A lone tryptophan lies among the helix and strand residues that form this site on a DNA gyrase inhibitor from Eubacteriales. It belongs to a hydrophobic patch with several glutamates nearby.

Target sequence: MVEESSFSHGVTLDALDNAGKLITVENLDSFTVIYERKKGNYHQLPLEWCRFIEKYEHLATEETLYMECTIDDPTITDEDHCMYDLCQTVSSEQLVLKKNEHILLQNFQGGKYAAYHFKGFSQFLFMVYQEIFCRWFSKTGNQLDERRPIFDIYRLVGEDGYMEIDICFPLK

Starting nanobody: EVQLVESGGGLVQAGGSLRLSCVASGINVRARRLAWYRQPPGNERDWVATIYRIYISYADSVKGRFTVSRDNAKNTLYLQMNSLEPEDTATYYCWDAKHDIWGQGTLVTVSS

Modelled complex:
Amino acid sequence: MVEESSFSHGVTLDALDNAGKLITVENLDSFTVIYERKKGNYHQLPLEWCRFIEKYEHLATEETLYMECTIDDPTITDEDHCMYDLCQTVSSEQLVLKKNEHILLQNFQGGKYAAYHFKGFSQFLFMVYQEIFCRWFSKTGNQLDERRPIFDIYRLVGEDGYMEIDICFPLK
Amino acid sequence: EVQLVESGGGLVQAGGSLRLSCVASGINVRARRLAWYRQPPGNERDWVATIYRIYISYADSVKGRFTVSRDNAKNTLYLQMNSLEPEDTATYYCWDAKHDIWGQGTLVTVSS
């Protein structure tokens, strides 16, 4: 199973458009996630992921996606006190079979998303937001759907800060 | 039956690069806790790196120089080794933690 199976991969990007090379437009189905809200700085994130994955492994499949949703704006909230949700997808069939009062659930509304396919070290993530908000939206005419959250689908996270993630921006 | 087969070892000069492969059967590399270990000549096996789902960790001695990746379609785990030093000379092994299964290893020799 390829991680991008939840994204429709049929849109050909213009080869002359340098700004759009790492960005694809996808349509996602709605999905349900198990989540845990965490507080702290990004140095702890890889270890928090390791703990989260181990805790919910019994509900994971080959198709499970791992996601992070940032709750606090890091430009306002102190880095050591930022809150974020660590999430894994689950099917409704799994939830019916393994009900547990300690499991927190939330739903993410599907629809159209711009996915920025980032590979690199976390200190360079600001470049993604610059590209999307300063160039891509105006160039393509797309608009952020402010009613749905921005979330990151993780494919890889290392203790050294290297990551491979899809940063998903909901579109109107 | 779980089976791991390493390849890609060889002779390389210090400062060079090499990519090792570990082809798995009987398990899914996406879902399993897998690790690279290495055994320098005359020494015990040392942990190099672990991958589990999206999580990766590295031994301090290889951080910044070695990179683990995988190709789920080929059910293969990779170890990209850059800036190799003579101290990296070892037989490299792939390990499945759940079944305690090792591959046969692939020899890497780094000359000064």
């Amino acid at each position: 199973m390829v991680e991008e199976s939840s994204f429709s991969h049929g849109v050909t990007l213009d080869a002359l458009d340098n700004a759009g090379k790492l960005i694809t437009v996808e349509n996602l189905d709605s999905f349900t996630v198990i989540y845990e809200r965490k507080k702290g700085n990004y140095h702890q994130l890889p270890l928090e992921w390791c703990r989260f994955i181990e805790k919910y492994e019994h509900l994971a499949t080959e198709e499970t996606l791992y996601m992070e949703c940032t709750i606090d704006d890091p430009t306002i909230t102190d880095e050591d006190h930022c809150m974020y949700d660590l999430c894994q997808t689950v099917s409704s069939e799994q939830l019916v079979l393994k009900k547990n009062e300690h499991i927190l659930l939330q739903n993410f509304q599907g629809g159209k998303y711009a996915a920025y396919h980032f590979k690199g070290f976390s200190q360079f993530l600001f470049m993604v937001y610059q590209e999307i908000f300063c160039r891509w939206f105006s160039k393509t005419g797309n608009q952020l759907d402010e009613r749905r959250p921005i979330f990151d689908i993780y494919r890889l996270v290392g203790e050294d800060g290297y990551m491979e993630i899809d940063i998903c921006f909901p579109l109107k | 039956e779980v089976q791991l087969v390493e390849s890609g070892g060889g002779l390389v000069q210090a400062g060079g690069s090499l990519r090792l492969s570990c082809v798995a059967s009987g398990i899914n590399v996406r879902a399993r806790r897998l690790a690279w270990y290495r055994q320098p000549p005359g020494n015990e096996r040392d942990w190099v790196a672990t991958i589990y789902r999206i999580y990766i960790s590295y031994a301090d001695s290889v951080k910044g120089r070695f990179t683990v990746s995988r190709d789920n379609a080929k059910n293969t785990l990779y170890l990209q080794m850059n800036s190799l030093e003579p101290e990296d000379t070892a037989t490299y092994y792939c390990w499945d933690a759940k079944h305690d299964i090792w591959g046969q290893g692939t020899l890497v020799t780094v000359s000064s």

All structures here are predicted, and each effect on binding is judged by scoring the modelled interface, with nothing measured. Numbering is sequential along each chain, not by an antibody scheme. Each round edits the reference, the best design so far. Edited residues are always the binder's, and their contact partners the target's.

## Round 1

Q: In CDR2, Y52 rests on target I53, E54 and E57 and hydrogen-bonds to E57, while I56 touches L156 and S57 touches E159. What does Y52D/I56T/S57R do?

A: It scores below the reference. T56 and R57 keep the old contacts and binder T67 meets target Y162, but D52 only grazes I53 and binder R33 loses its salt bridge to E54. An acid facing glutamates may be the main cost.

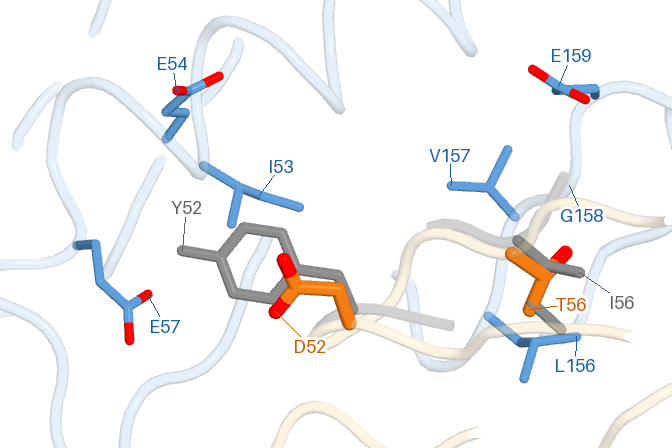
I56T and Y52D near target L156 and E57, with old side chains gray, new ones orange and target residues blue. Each close-up shows one of several predicted models, with close polar atoms joined by dashes; the description keeps to bonds found in a majority of the models.

## Round 2

Q: I56 lies against L156, and its backbone hydrogen-bonds to those of V157 and E159. How does I56L fare?

A: It is predicted to bind more tightly and becomes the reference. L56 keeps those contacts, and binder S57 gains a hydrogen bond to E159. Branching farther from the backbone may let this stretch settle better.

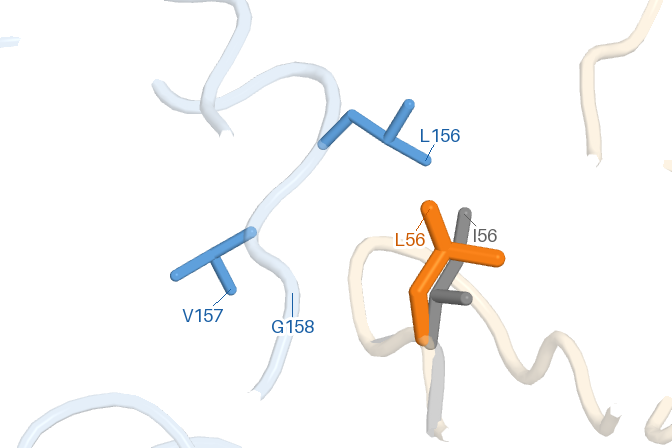
I56L beside target L156, V157 and G158.

## Round 3

Q: I51 and L56 both contact L156. What follows from I51L/L56F?

A: Predicted binding is weaker. F56 also reaches V157, G158 and Y162, but L51 nearly leaves L156 and binder S57 loses its hydrogen bond. The wider packing apparently fails to repay those losses.

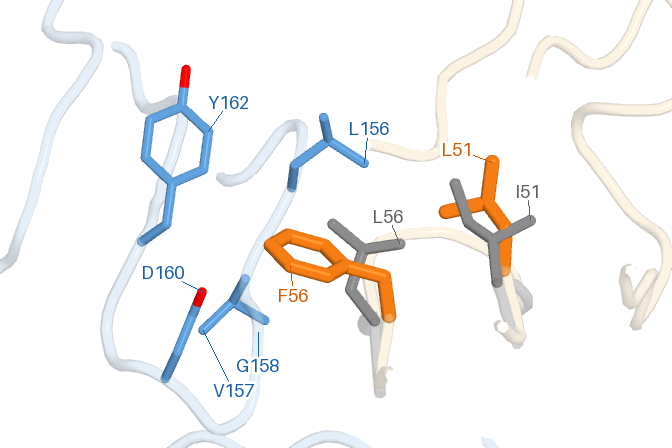
L56F and I51L with target L156, G158 and Y162.

## Round 4

Q: L56 supplies both side-chain packing and backbone pairing along the target strand. What happens with L56D?

A: The variant scores far below the reference. Backbone pairing disappears, as does the salt bridge from binder R53 to E57, although binder K63 gains one to E159. A charge beside nonpolar L156 probably unseats the strand pairing.

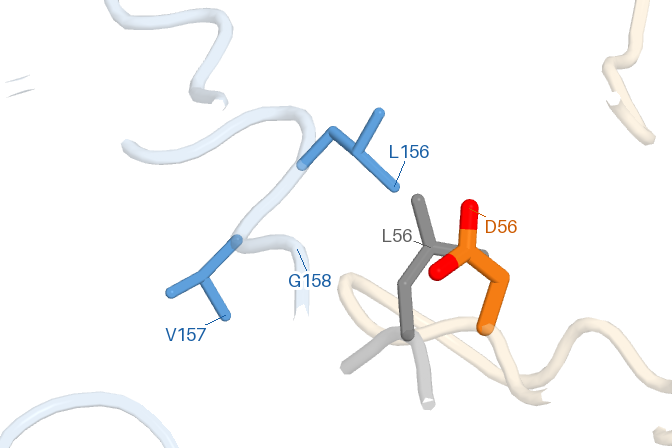
L56D next to target L156, V157 and G158.

## Round 5

Q: R33 pairs with target E54, Y52 lies on the helix, and I54 nestles among target W49, I53, Y66, Y154, R155 and V157. How does R33D/Y52M/I54P compare?

A: It is predicted to bind far more weakly, with no reliable placement. Proline lacks an amide hydrogen and could disrupt backbone pairing with V157, while D33 could repel E54, but the effects cannot be separated.

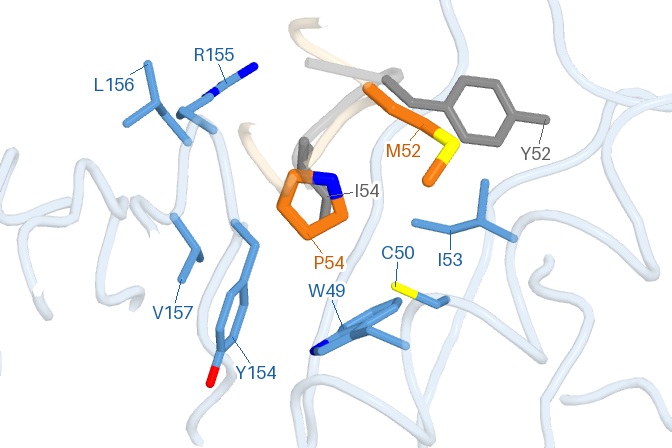
I54P and Y52M with target W49, I53 and V157.

## Round 6

Q: Y58 only brushes D160. Does Y58H matter?

A: Yes, it scores below the reference. H58 hydrogen-bonds to E159, while binder Y55 loses its own bond to E159 and its packing on P46 and C50. The new contact may displace more useful ones.

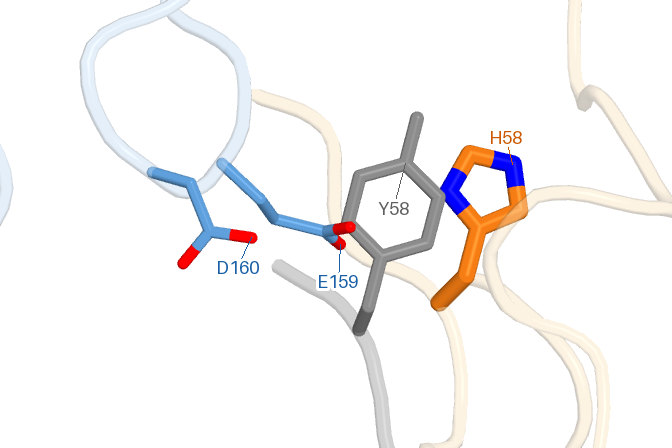
Y58H near target E159 and D160.

## Round 7

Q: I54 occupies the hydrophobic patch around W49 and Y66. What is the effect of I54F?

A: Modelled binding is far weaker, and the complex has no dependable geometry. Since phenylalanine is also nonpolar, its size or shape is the likely problem.

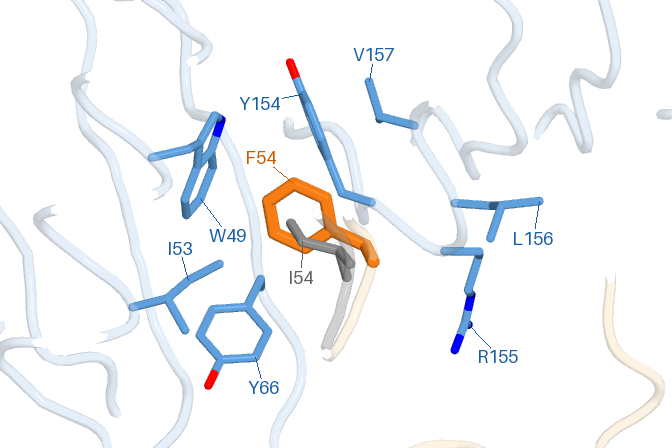
I54F among target W49, I53, Y66 and V157.

## Round 8

Q: In CDR1, A31 skims E57 and E62, and R33 forms a salt bridge with E54. Where does A31T/R33K land?

A: It scores above the reference and is carried forward. T31 rests against E62, K33 keeps the bridge, and binder R53 gains a hydrogen bond to Y66, though binder N28 stops packing against E62. Threonine may fill space that alanine leaves open, but neither edit is tested alone.

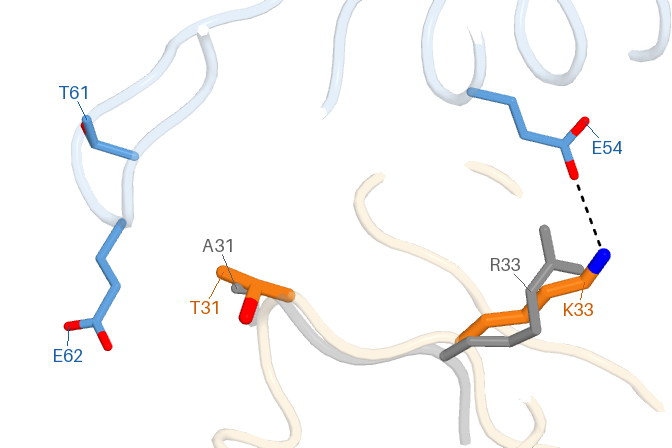
A31T and R33K with target E54, T61 and E62.

## Round 9

Q: K33 pairs with E54, Y52 covers the helix, and S57 touches E159. What comes of K33R/Y52R/S57D?

A: The design is predicted to bind more weakly. R33 has no lasting contact, R52 scarcely meets the helix, and D57 puts a negative charge beside E159. Lost packing and repulsion could both contribute.

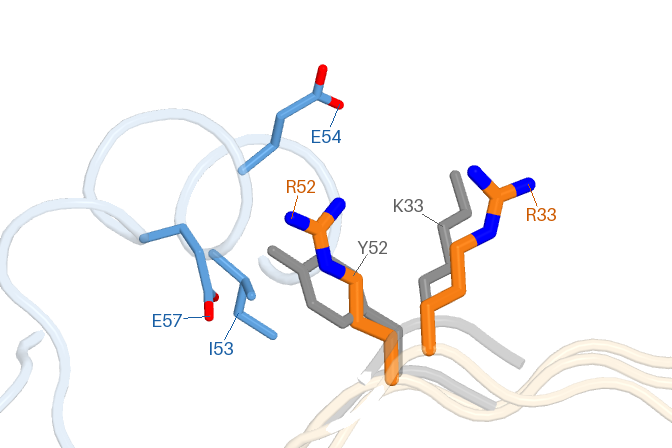
Y52R and K33R beside target I53, E54 and E57.

## Round 10

Q: R30 hydrogen-bonds to the E62 backbone and L56 touches L156. R53 contacts target I53, bridges to E57, and hydrogen-bonds to Y66 and the T61 backbone. What does R30T/R53E/L56K do?

A: It falls far below the reference and cannot be placed with confidence. Charge reversal near E57 and a lysine against L156 are both plausible causes.

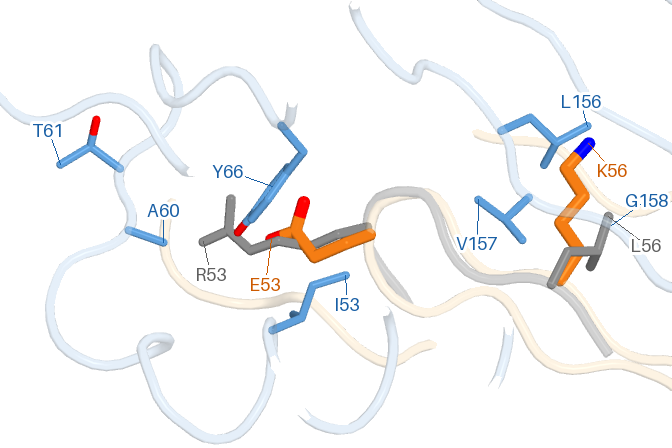
R53E and L56K with target T61, Y66 and L156.

## Round 11

Q: Y52 spans target I53, E54 and E57. How does Y52R do alone?

A: Weaker binding is predicted. R52 touches I53 and E54 but not E57, binder K33 loses its salt bridge, and binder R53 loses its bond to Y66. Binder K63 gains a bridge to E159. Despite its acidity, this helix face seems to suit tyrosine better than a positive charge.

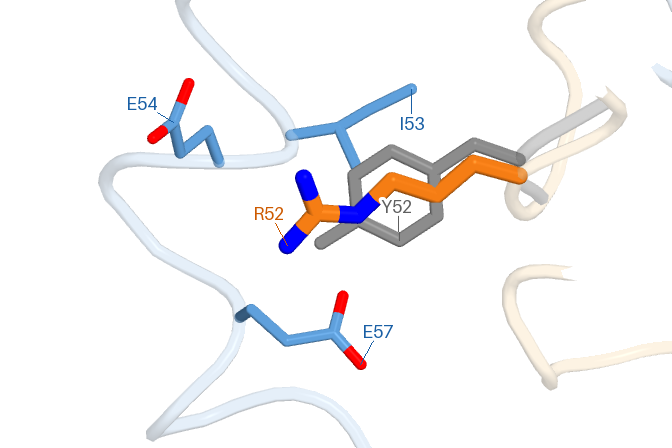
Y52R against target I53, E54 and E57.

## Round 12

Q: R30 bonds to the E62 backbone, K33 pairs with E54, and H99 in CDR3 has no stable partner. What is the result of R30K/K33N/H99N?

A: Predicted to bind more tightly, this design becomes the reference. K30 keeps the backbone bond, and neither asparagine steadily touches the target. The E54 salt bridge thus looks dispensable, but the contacts do not explain the gain.

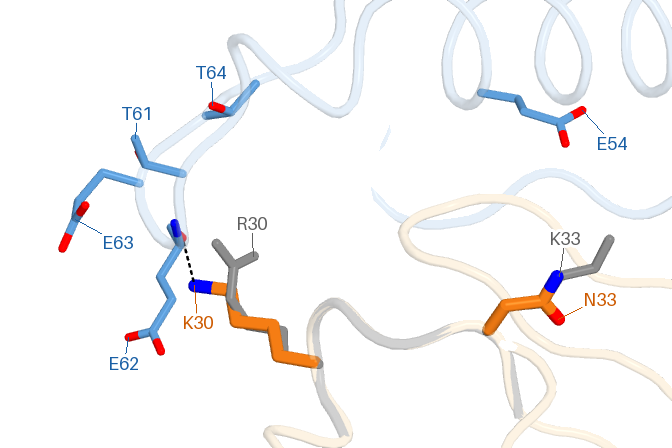
R30K and K33N with target E54, E62 and T64.

## Round 13

Q: Y52 lies along the helix and bonds to E57, while Y58 lightly meets D160. How does Y52L/Y58L fare?

A: It scores far below the reference. L52 retains only target I53, L58 grazes E159, and binder R53 loses its bond to Y66. Reduced helix coverage is a likely cause, though Y58L may share responsibility.

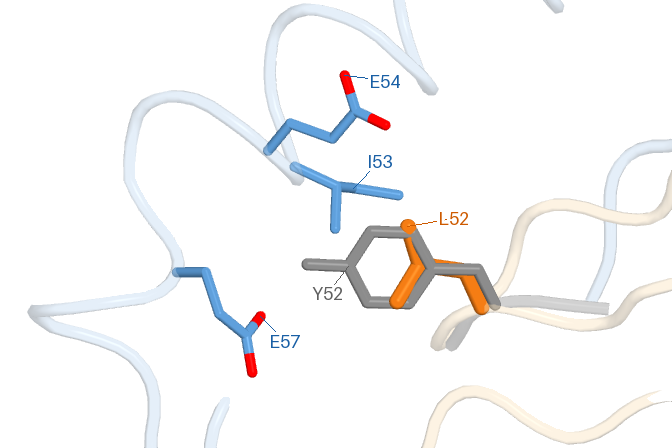
Y52L beside target I53, E54 and E57.

## Round 14

Q: R53 links E57, T61 and Y66, I54 sits by W49, and L56 adjoins L156. What happens with R53F/I54L/L56I?

A: Expected binding is far weaker, and no trustworthy arrangement emerges. Phenylalanine cannot make arginine's polar bonds, leucine may fit the patch poorly, and L56I reverses an earlier gain. Their shares are unknown.

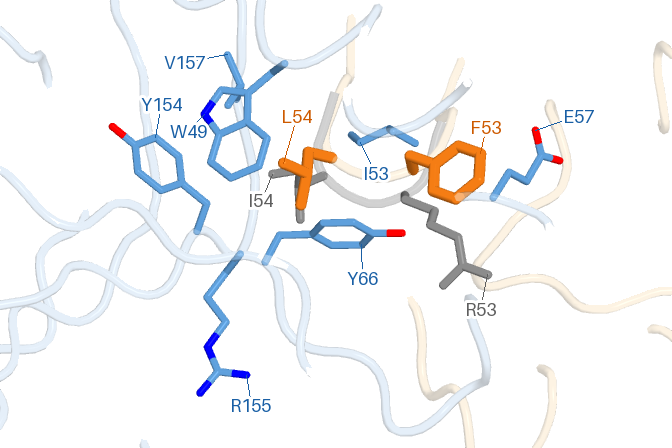
I54L and R53F among target W49, E57, Y66 and V157.

## Round 15

Q: T31 touches E62, I54 the hydrophobic patch, and L56 the strand at L156. Where does T31V/I54T/L56K rank?

A: It scores far below the reference, and its docking is uncertain. Making two nonpolar contact residues polar probably hurts, although no edit is isolated.

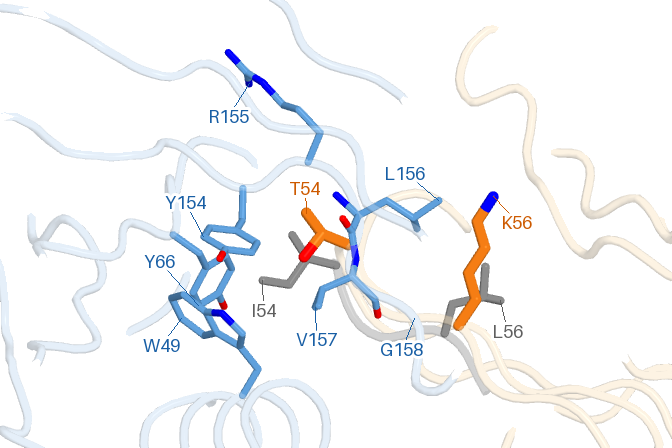
I54T and L56K, laid onto the earlier design's pose, with target W49, Y66 and L156.

## Round 16

Q: Y52 hydrogen-bonds to E57, while Y55 contacts P46 and C50 and bonds to E159. What does Y52F/Y55N change?

A: The pair is predicted to bind more weakly. F52 touches target I53 and E57 without the hydrogen bond. N55 meets W49 and C50 and bonds to the P46 backbone, but neither it nor binder S57 bonds to E159. The tyrosine hydroxyls may be what is missed.

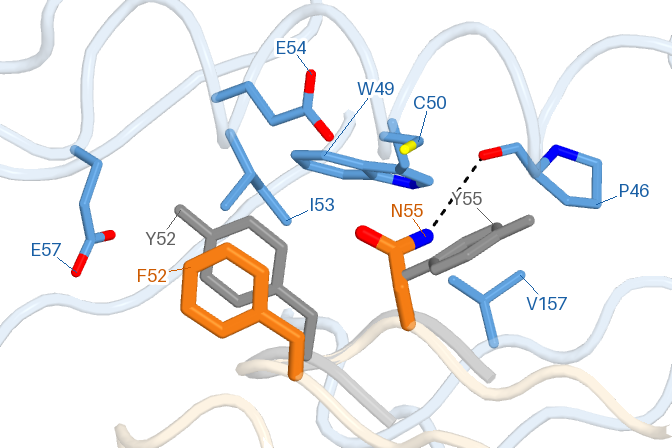
Y55N and Y52F with target P46, W49, C50 and E57.

## Round 17

Q: R53 combines packing on target I53 and Y66 with polar bonds to E57, T61 and Y66. How does R53V compare?

A: It scores below the reference. V53 keeps the packing but none of the polar bonds, and binder Y52 no longer packs against E57. This suggests that arginine's charged tip adds to what its stem provides.

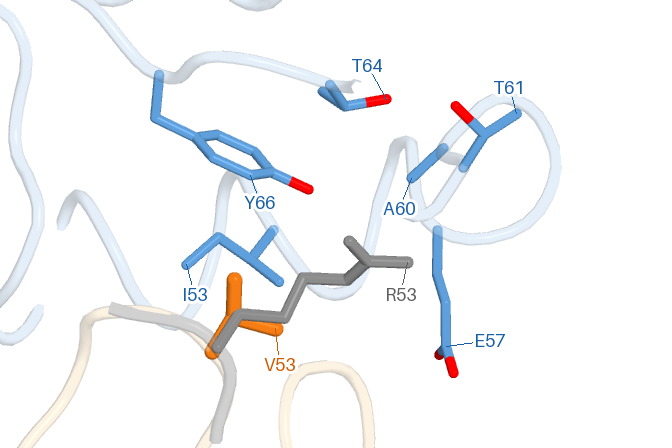
R53V with target I53, E57, T61 and Y66.

## What the target wants

The best design comes from round 12. It carries R30K/A31T/R33N/I56L/H99N and scores far above the start, with a confidently predicted interface.

Final sequence: EVQLVESGGGLVQAGGSLRLSCVASGINVKTRNLAWYRQPPGNERDWVATIYRIYLSYADSVKGRFTVSRDNAKNTLYLQMNSLEPEDTATYYCWDAKNDIWGQGTLVTVSS

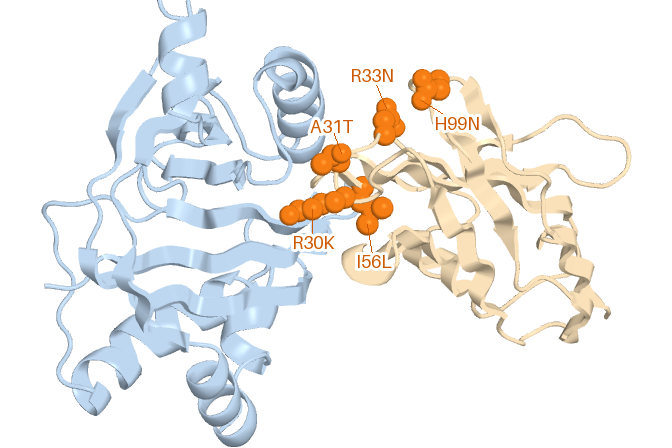
The final complex, with the target pale blue, the binder pale orange and side chains that differ from the start as orange spheres.

The predictions favor an interface carried by the binder's CDR2. They prefer tyrosine at 52 to cover the helix and bond to E57, arginine at 53 for packing and polar bonds, and isoleucine at 54 for the patch around W49. Leucine is preferred at 56, where the backbone pairs with V157 and E159. Keeping binder Y55, S57 and Y58 is also favored, though only Y58 is tested alone. In CDR1, N28, K30 and T31 engage target E62, and a salt bridge from position 33 appears optional.

The predictions argue against phenylalanine at 54, aspartate at 56, and giving up the polar bonds at 52 or 53. Every variant that adds an acid near this glutamate-rich site scores lower, and new contacts are no guarantee of improvement when established ones are lost.